Shaping a helical minibinder against a HEPN domain

A surface that mixes charged groups, hydrophobic side chains and exposed loop backbone poses a chemical problem: a binder must displace water while compensating the polar groups it buries. The target here, a HEPN domain-containing protein from Rhodospirillales, offers such a surface.

Target sequence: MSGPDEQDIIQWQDALRWLERAMDDLRAVRVLLRDGITMQAAFHLQQAIEKSLKALLVVARQDVRKTHDLNTLADLARRHWPALVASPFALSYVSRWYIISRYPGDDDIGPTAAEVQAALPEVEALFSTVIDQAPAAVAPEAESIRQGGR

Starting binder: NEIIEALRDILHALARAVEEAADEAEERAERGENVERNERLIRFYVRLLRRITRAERELEAAERQ

All structures and outcomes here are computed, and no effect on binding has been checked by experiment. The binder has 65 residues in two helices; below, residues numbered up to 65 are the binder's, and all higher numbers are the target's. Each round modifies the template, the best design so far, and is judged against it.

Round 1 changes Leu49 to Val, Glu56 to Asp and Glu60 to Pro, all in the second helix. Leu49 rests against Ile100, Glu56 forms a salt bridge with Arg96, and Glu60 has no consistent partner. The combination is predicted to be severely damaging, and no reliable binding arrangement emerges. Shorter side chains may miss their partners, and proline may disrupt the helix.

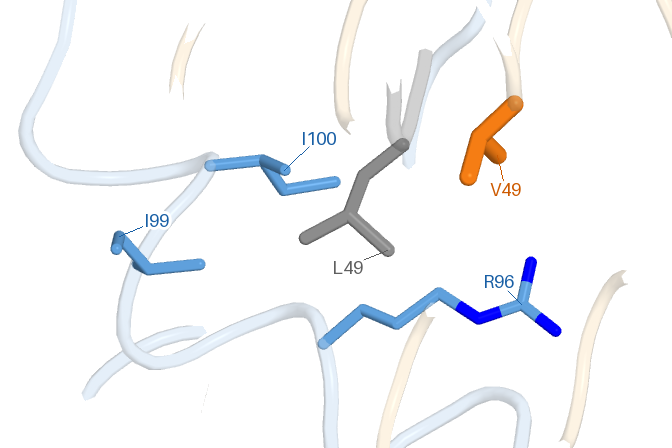
Leu49 to Val, overlaid on the template's pose near Arg96, Ile99 and Ile100, with the old side chain gray, the new orange and target residues blue. Throughout, dashed lines are the polar contacts of just the one model drawn; the text follows the consensus of the predictions, so the two can differ.

Round 2 takes Glu26 to Leu in the first helix and Arg57 to Phe in the second. Glu26 pairs with Arg102, while Arg57 pairs with Glu115 and touches Ile109, hydrogen bonding to its backbone. These substitutions are predicted to be damaging. The binder's placement becomes uncertain, plausibly because two salt bridges are forfeited.

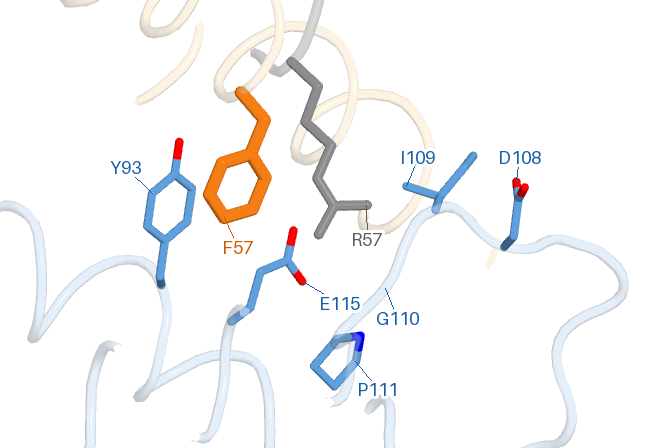
Arg57 to Phe beside target Ile109 and Glu115.

Round 3 changes Arg16 to Ser and Glu26 to Asp. Arg16 bridges to Asp69 and Asp75 and touches Asn71; Glu26 pairs with Arg102. The change is predicted to be tolerated, with no clear difference, so the template stays. Ser16 hydrogen bonds to Asp69, and Asp26 keeps Arg102 while adding Ile99 and Tyr103. Contacts lost elsewhere, at Ile109, may offset these gains.

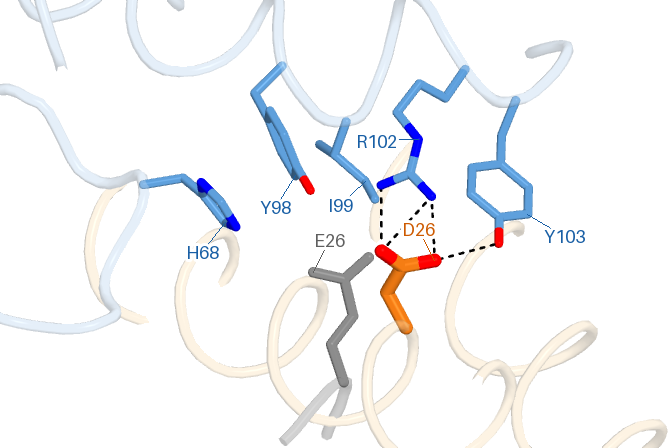
Glu26 to Asp among target Ile99, Arg102 and Tyr103.

Round 4 combines Glu26 to Leu, Leu49 to Ala and Arg57 to Leu. Glu26 contacts Arg102, Leu49 meets Ile100, and Arg57 reaches Ile109 and Glu115. The predicted effect is severely damaging, with no dependable pose. Removing charge pairs and hydrophobic bulk together probably leaves too little to position the binder.

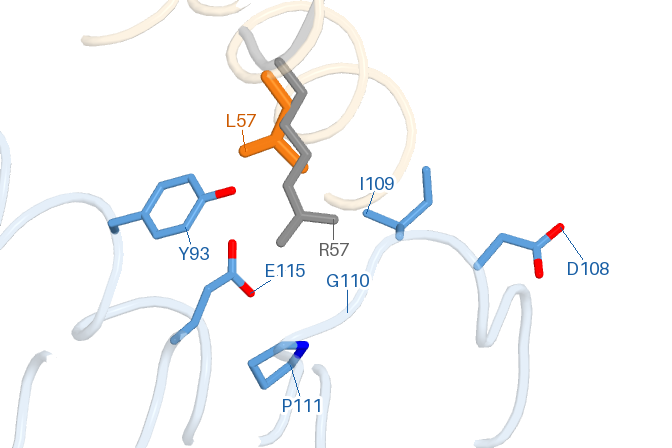
Arg57 to Leu, overlaid on the template's pose near target Ile109 and Glu115.

Round 5 changes Val46 to Leu and Glu56 to Asp. Val46 nestles against Ile99, Ile100 and Tyr103, and Glu56 pairs with Arg96. This is predicted to be damaging, and the binder cannot be placed with confidence. Leucine may crowd its neighbors, or aspartate may fall short of Arg96.

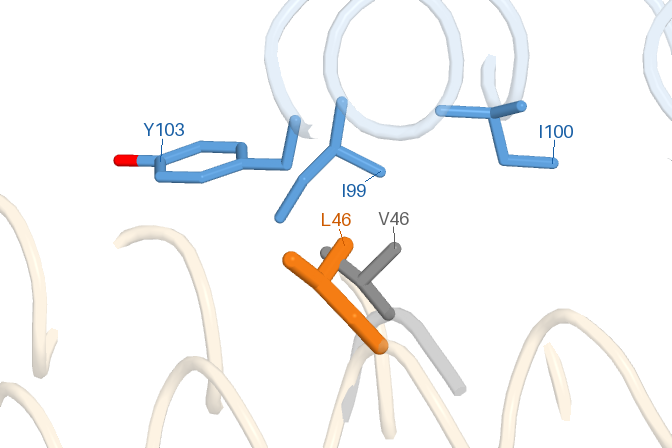
Val46 to Leu beside target Ile99, Ile100 and Tyr103.

Round 6 takes His12 to Asp and Glu19 to Met in the first helix. His12 touches Phe89; Glu19 contacts Ser95 and Arg96 and lies close to Asp69, another negative charge. The pair is predicted to be strongly advantageous, and this design becomes the template. Asp12 hydrogen bonds to Ser92, and Met19 settles against His68, Asp69, Tyr98 and Ile99. Exchanging repulsion for nonpolar packing is a likely reason, although either substitution could contribute.

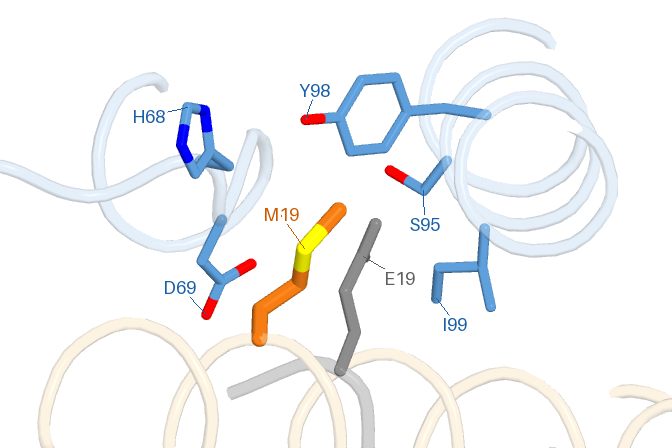
Glu19 to Met near target His68, Asp69, Tyr98 and Ile99, with the old binder overlaid on the new pose.

Round 7 changes Met19 to Phe and Arg57 to Gln. Met19 occupies the patch just described, and Arg57 now contacts only Glu115. Predicted to be advantageous, the two substitutions enter the template. Phe19 keeps methionine's partners and adds Ser95, while Gln57 touches Ile109 and hydrogen bonds to its backbone. The rigid ring may fill the patch better, but its share is not isolated.

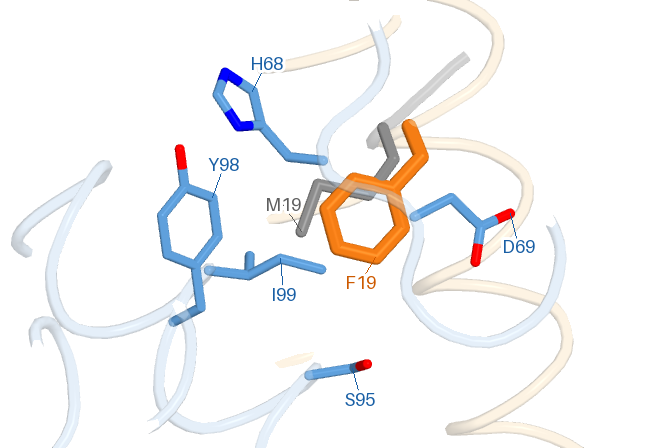
Met19 to Phe among target His68, Asp69, Ser95, Tyr98 and Ile99.

Round 8 takes Leu11 to Ile and Arg50 to Leu. Leu11 leans on Arg96. Arg50 hydrogen bonds to the backbone of Ile100 and Tyr103, pairs with Asp107, and lies along Pro104, Gly105 and Ile109. The result is predicted to be severely damaging. Ile11 still meets Arg96, but Leu50 retains only Ile109, suggesting that arginine's polar network is the main loss.

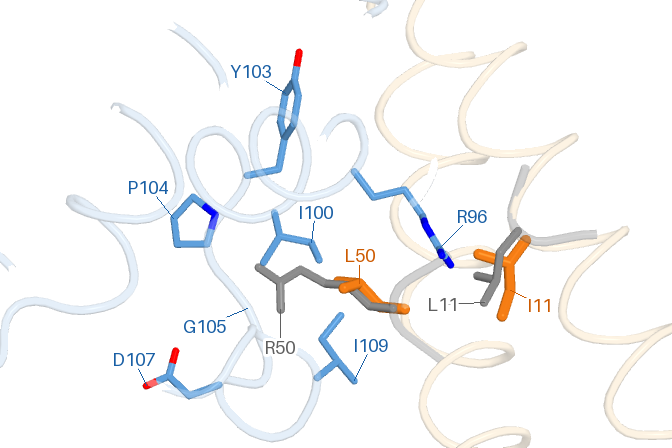
Arg50 to Leu and Leu11 to Ile, with target Arg96, Tyr103, Asp107 and Ile109.

Round 9 changes Leu11 to His and Phe19 to Trp. Leu11 touches Arg96, and Phe19 covers the patch around His68 and Tyr98. Together they are predicted to be severely damaging, leaving the pose unresolved. Tryptophan may be too large, and histidine may replace leucine's nonpolar surface poorly.

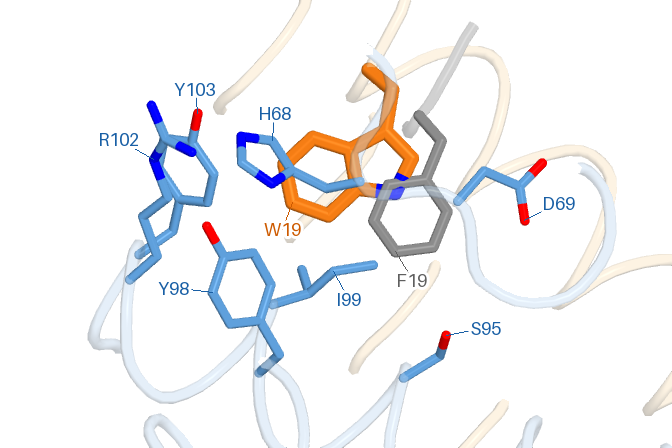
Phe19 to Trp near target His68, Tyr98 and Ile99.

Round 10 takes Arg8 to Leu and Phe19 to Glu. Arg8 hydrogen bonds to Tyr93, and Phe19 has Asp69 among its neighbors. The prediction is that this is severely damaging. The binder shifts, Leu8 finds no lasting partner, and Glu19 touches only Arg96. A carboxylate is probably unwelcome beside Asp69, consistent with round 6.

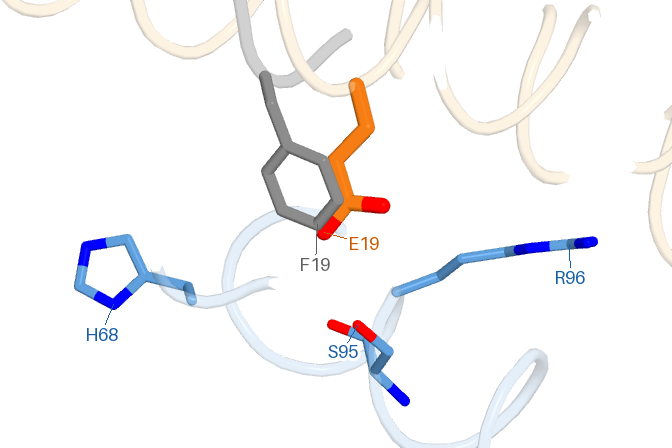
Phe19 to Glu near target His68, Ser95 and Arg96, with the old binder overlaid on the new pose.

Round 11 changes Asp9 to Ala and Arg50 to Lys. Asp9 has no regular target contact, whereas Arg50 grips the stretch from Ile100 to Ile109. This variant is predicted to be damaging. Ala9 stays unengaged; Lys50 touches Ile100 and bonds to the Tyr103 backbone but loses Asp107. Positive charge alone seems insufficient, perhaps because arginine's broad guanidinium group can span more acceptors.

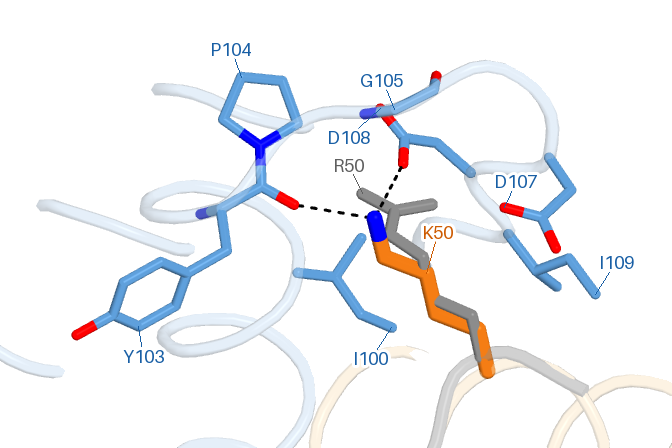
Arg50 to Lys beside target Ile100, Tyr103 and Asp107.

Round 12 combines Val18 to Arg, Val46 to Ala and Leu49 to Arg. Val18 touches Ile99, Val46 touches Tyr103, and Leu49 covers Ile99 and Ile100. The set is predicted to be severely damaging, and no trustworthy pose is found. Burying charges against the isoleucines is the likely cost.

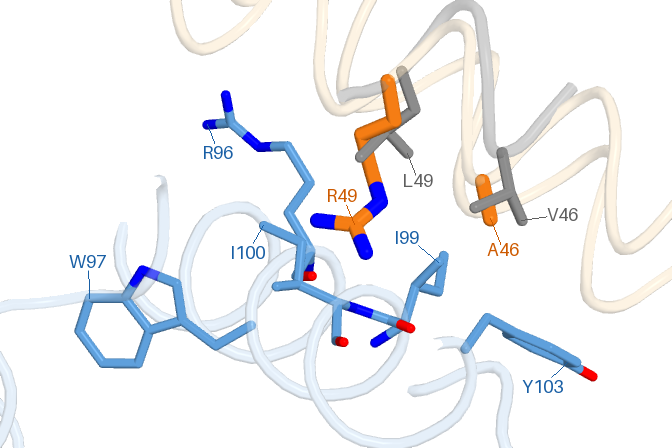
Leu49 to Arg and Val46 to Ala, overlaid on the template's pose near target Ile99, Ile100 and Tyr103.

Round 13 takes Leu11 to Phe and Arg50 to Tyr, replacing partners of Arg96 and the Asp107 loop respectively. The exchange is predicted to be severely damaging. Phe11 still meets Arg96, and Tyr50 follows the loop, bonding to the backbone of Tyr103 and Gly105. These plentiful contacts apparently cannot make up for the missing salt bridge and the losses at binder positions 8, 12 and 49.

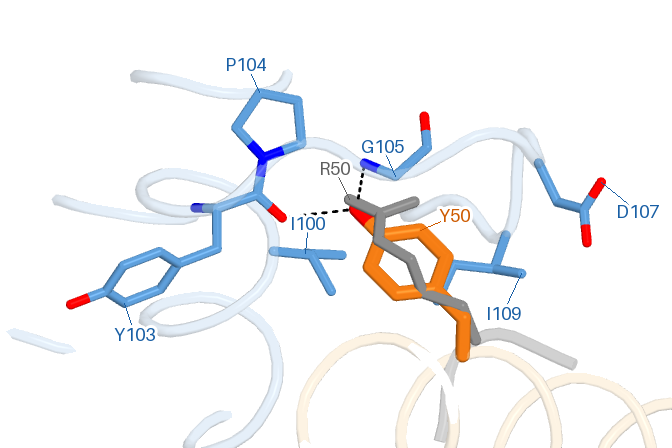
Arg50 to Tyr along target Tyr103, Gly105 and Asp107.

Round 14 changes Arg8 to Asn, Val46 to Ala and Thr53 to Tyr. The old residues contact Tyr93, Tyr103 and Ile109 respectively. The trio is predicted to be advantageous and joins the template. Asn8 hydrogen bonds to Arg96, and Ala46 keeps Tyr103. Tyr53 spreads across Arg96, Trp97, Ile100, Ile109 and Gly110, with a hydrogen bond to Trp97. That wider coverage plausibly helps, though the three effects cannot be separated.

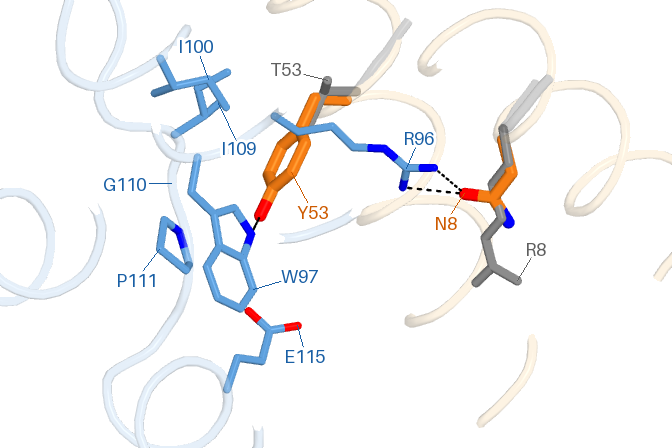
Thr53 to Tyr and Arg8 to Asn, with target Arg96, Trp97, Ile100 and Ile109.

Round 15 takes Asp12 to His and Arg50 to Phe. Asp12 now pairs with Arg96, and Arg50 still holds Asp107 and the nearby backbone. The substitutions are predicted to be severely damaging, and the binder has no well-defined placement. Losing both salt bridges and arginine's hydrogen bonds could explain this.

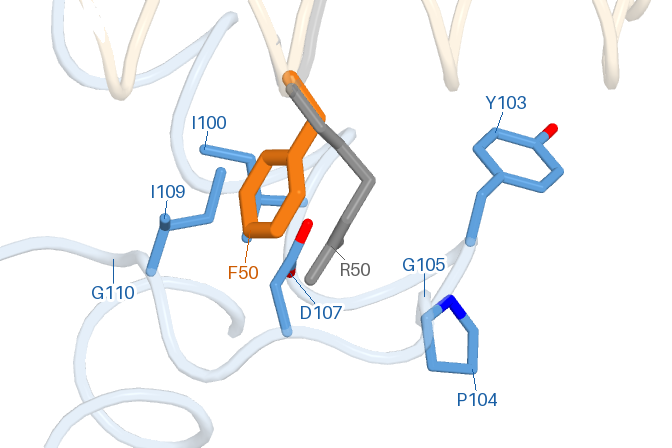
Arg50 to Phe, overlaid on the template's pose near target Ile100, Tyr103 and Asp107.

Round 16 changes Glu30 to Asp, Ile42 to Ala and Phe44 to His. Glu30 pairs with Lys66, Ile42 rests on Tyr103, and Phe44 has no persistent target partner. In prediction, the combination is severely damaging. Asp30 loses Lys66, Ala42 only grazes Tyr103, and His44 remains unengaged. Shorter reach may be responsible, though interface contacts cannot reveal whether His44 also disturbs the binder's fold.

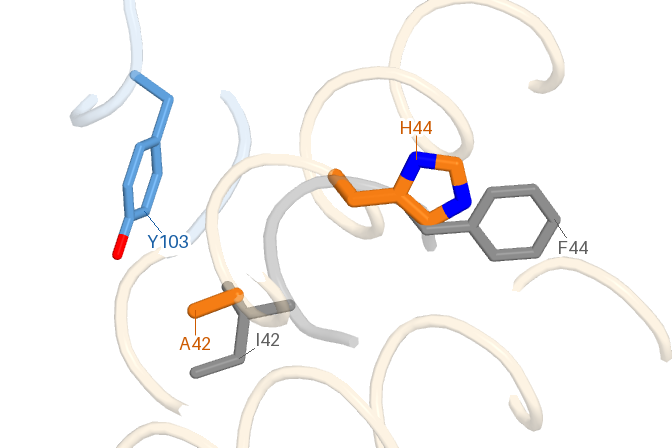
Ile42 to Ala and Phe44 to His, with target Tyr103.

Round 17 takes Phe19 to Gln and Gln57 to Arg. Phe19 contacts His68, Asp69, Ser95, Tyr98 and Ile99, and Gln57 bonds to the Gly110 backbone. This is predicted to be severely damaging. Arg57 keeps that bond and adds a salt bridge to Glu115. Gln19 bonds to the His68 backbone and touches Asp69 but abandons the other partners, so lost aromatic packing is the likelier cause.

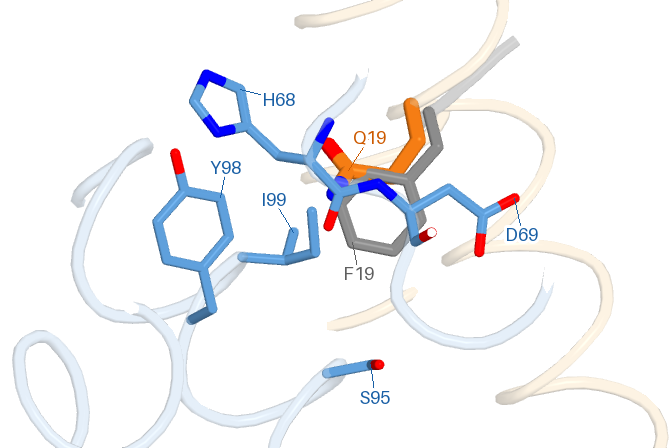
Phe19 to Gln among target His68, Asp69, Tyr98 and Ile99.

The best design is the template from round 14, carrying Asn8, Asp12, Phe19, Ala46, Tyr53 and Gln57. Together these substitutions are predicted to be strongly advantageous over the start, and the interface is modeled with confidence.

Final binder: NEIIEALNDILDALARAVFEAADEAEERAERGENVERNERLIRFYARLLRRIYRAEQELEAAERQ

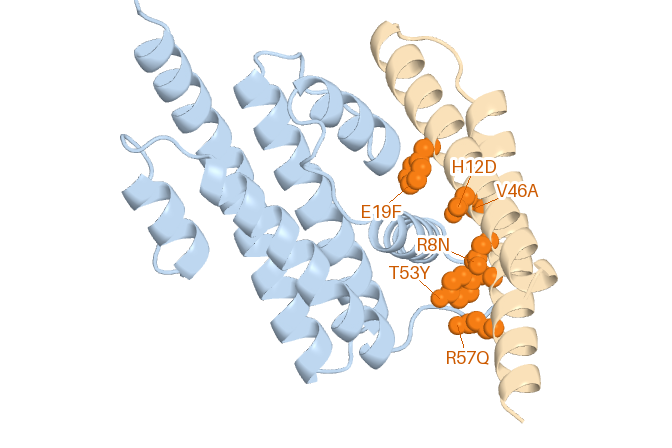
The final complex, with the target pale blue, the binder pale orange and side chains that differ from the start as orange spheres.

The predictions favor a nonpolar center bordered by well-matched polar groups. At binder position 19 they favor phenylalanine against the target's His68, Tyr98 and Ile99; designs substituting glutamate, glutamine or tryptophan fare much worse. At position 50 they favor arginine, which engages both backbone and Asp107; every design with leucine, lysine, tyrosine or phenylalanine there falls behind. Val18, Ile42 and Leu49 supply hydrophobic cover for Ile99, Ile100 and Tyr103, position 46 can be small, and position 53 suits a tyrosine reaching Trp97.

Around this center, the favored design surrounds Arg96 with Asn8, Leu11, Asp12 and Glu56, and pairs Glu30 with Lys66. Because substitutions always come in groups, each preference is an inference. Overall, the predictions argue against burying charge on the isoleucines, placing an acid at position 19 beside Asp69, putting proline in a helix, or trimming the hydrophobic side chains at positions 42 and 49.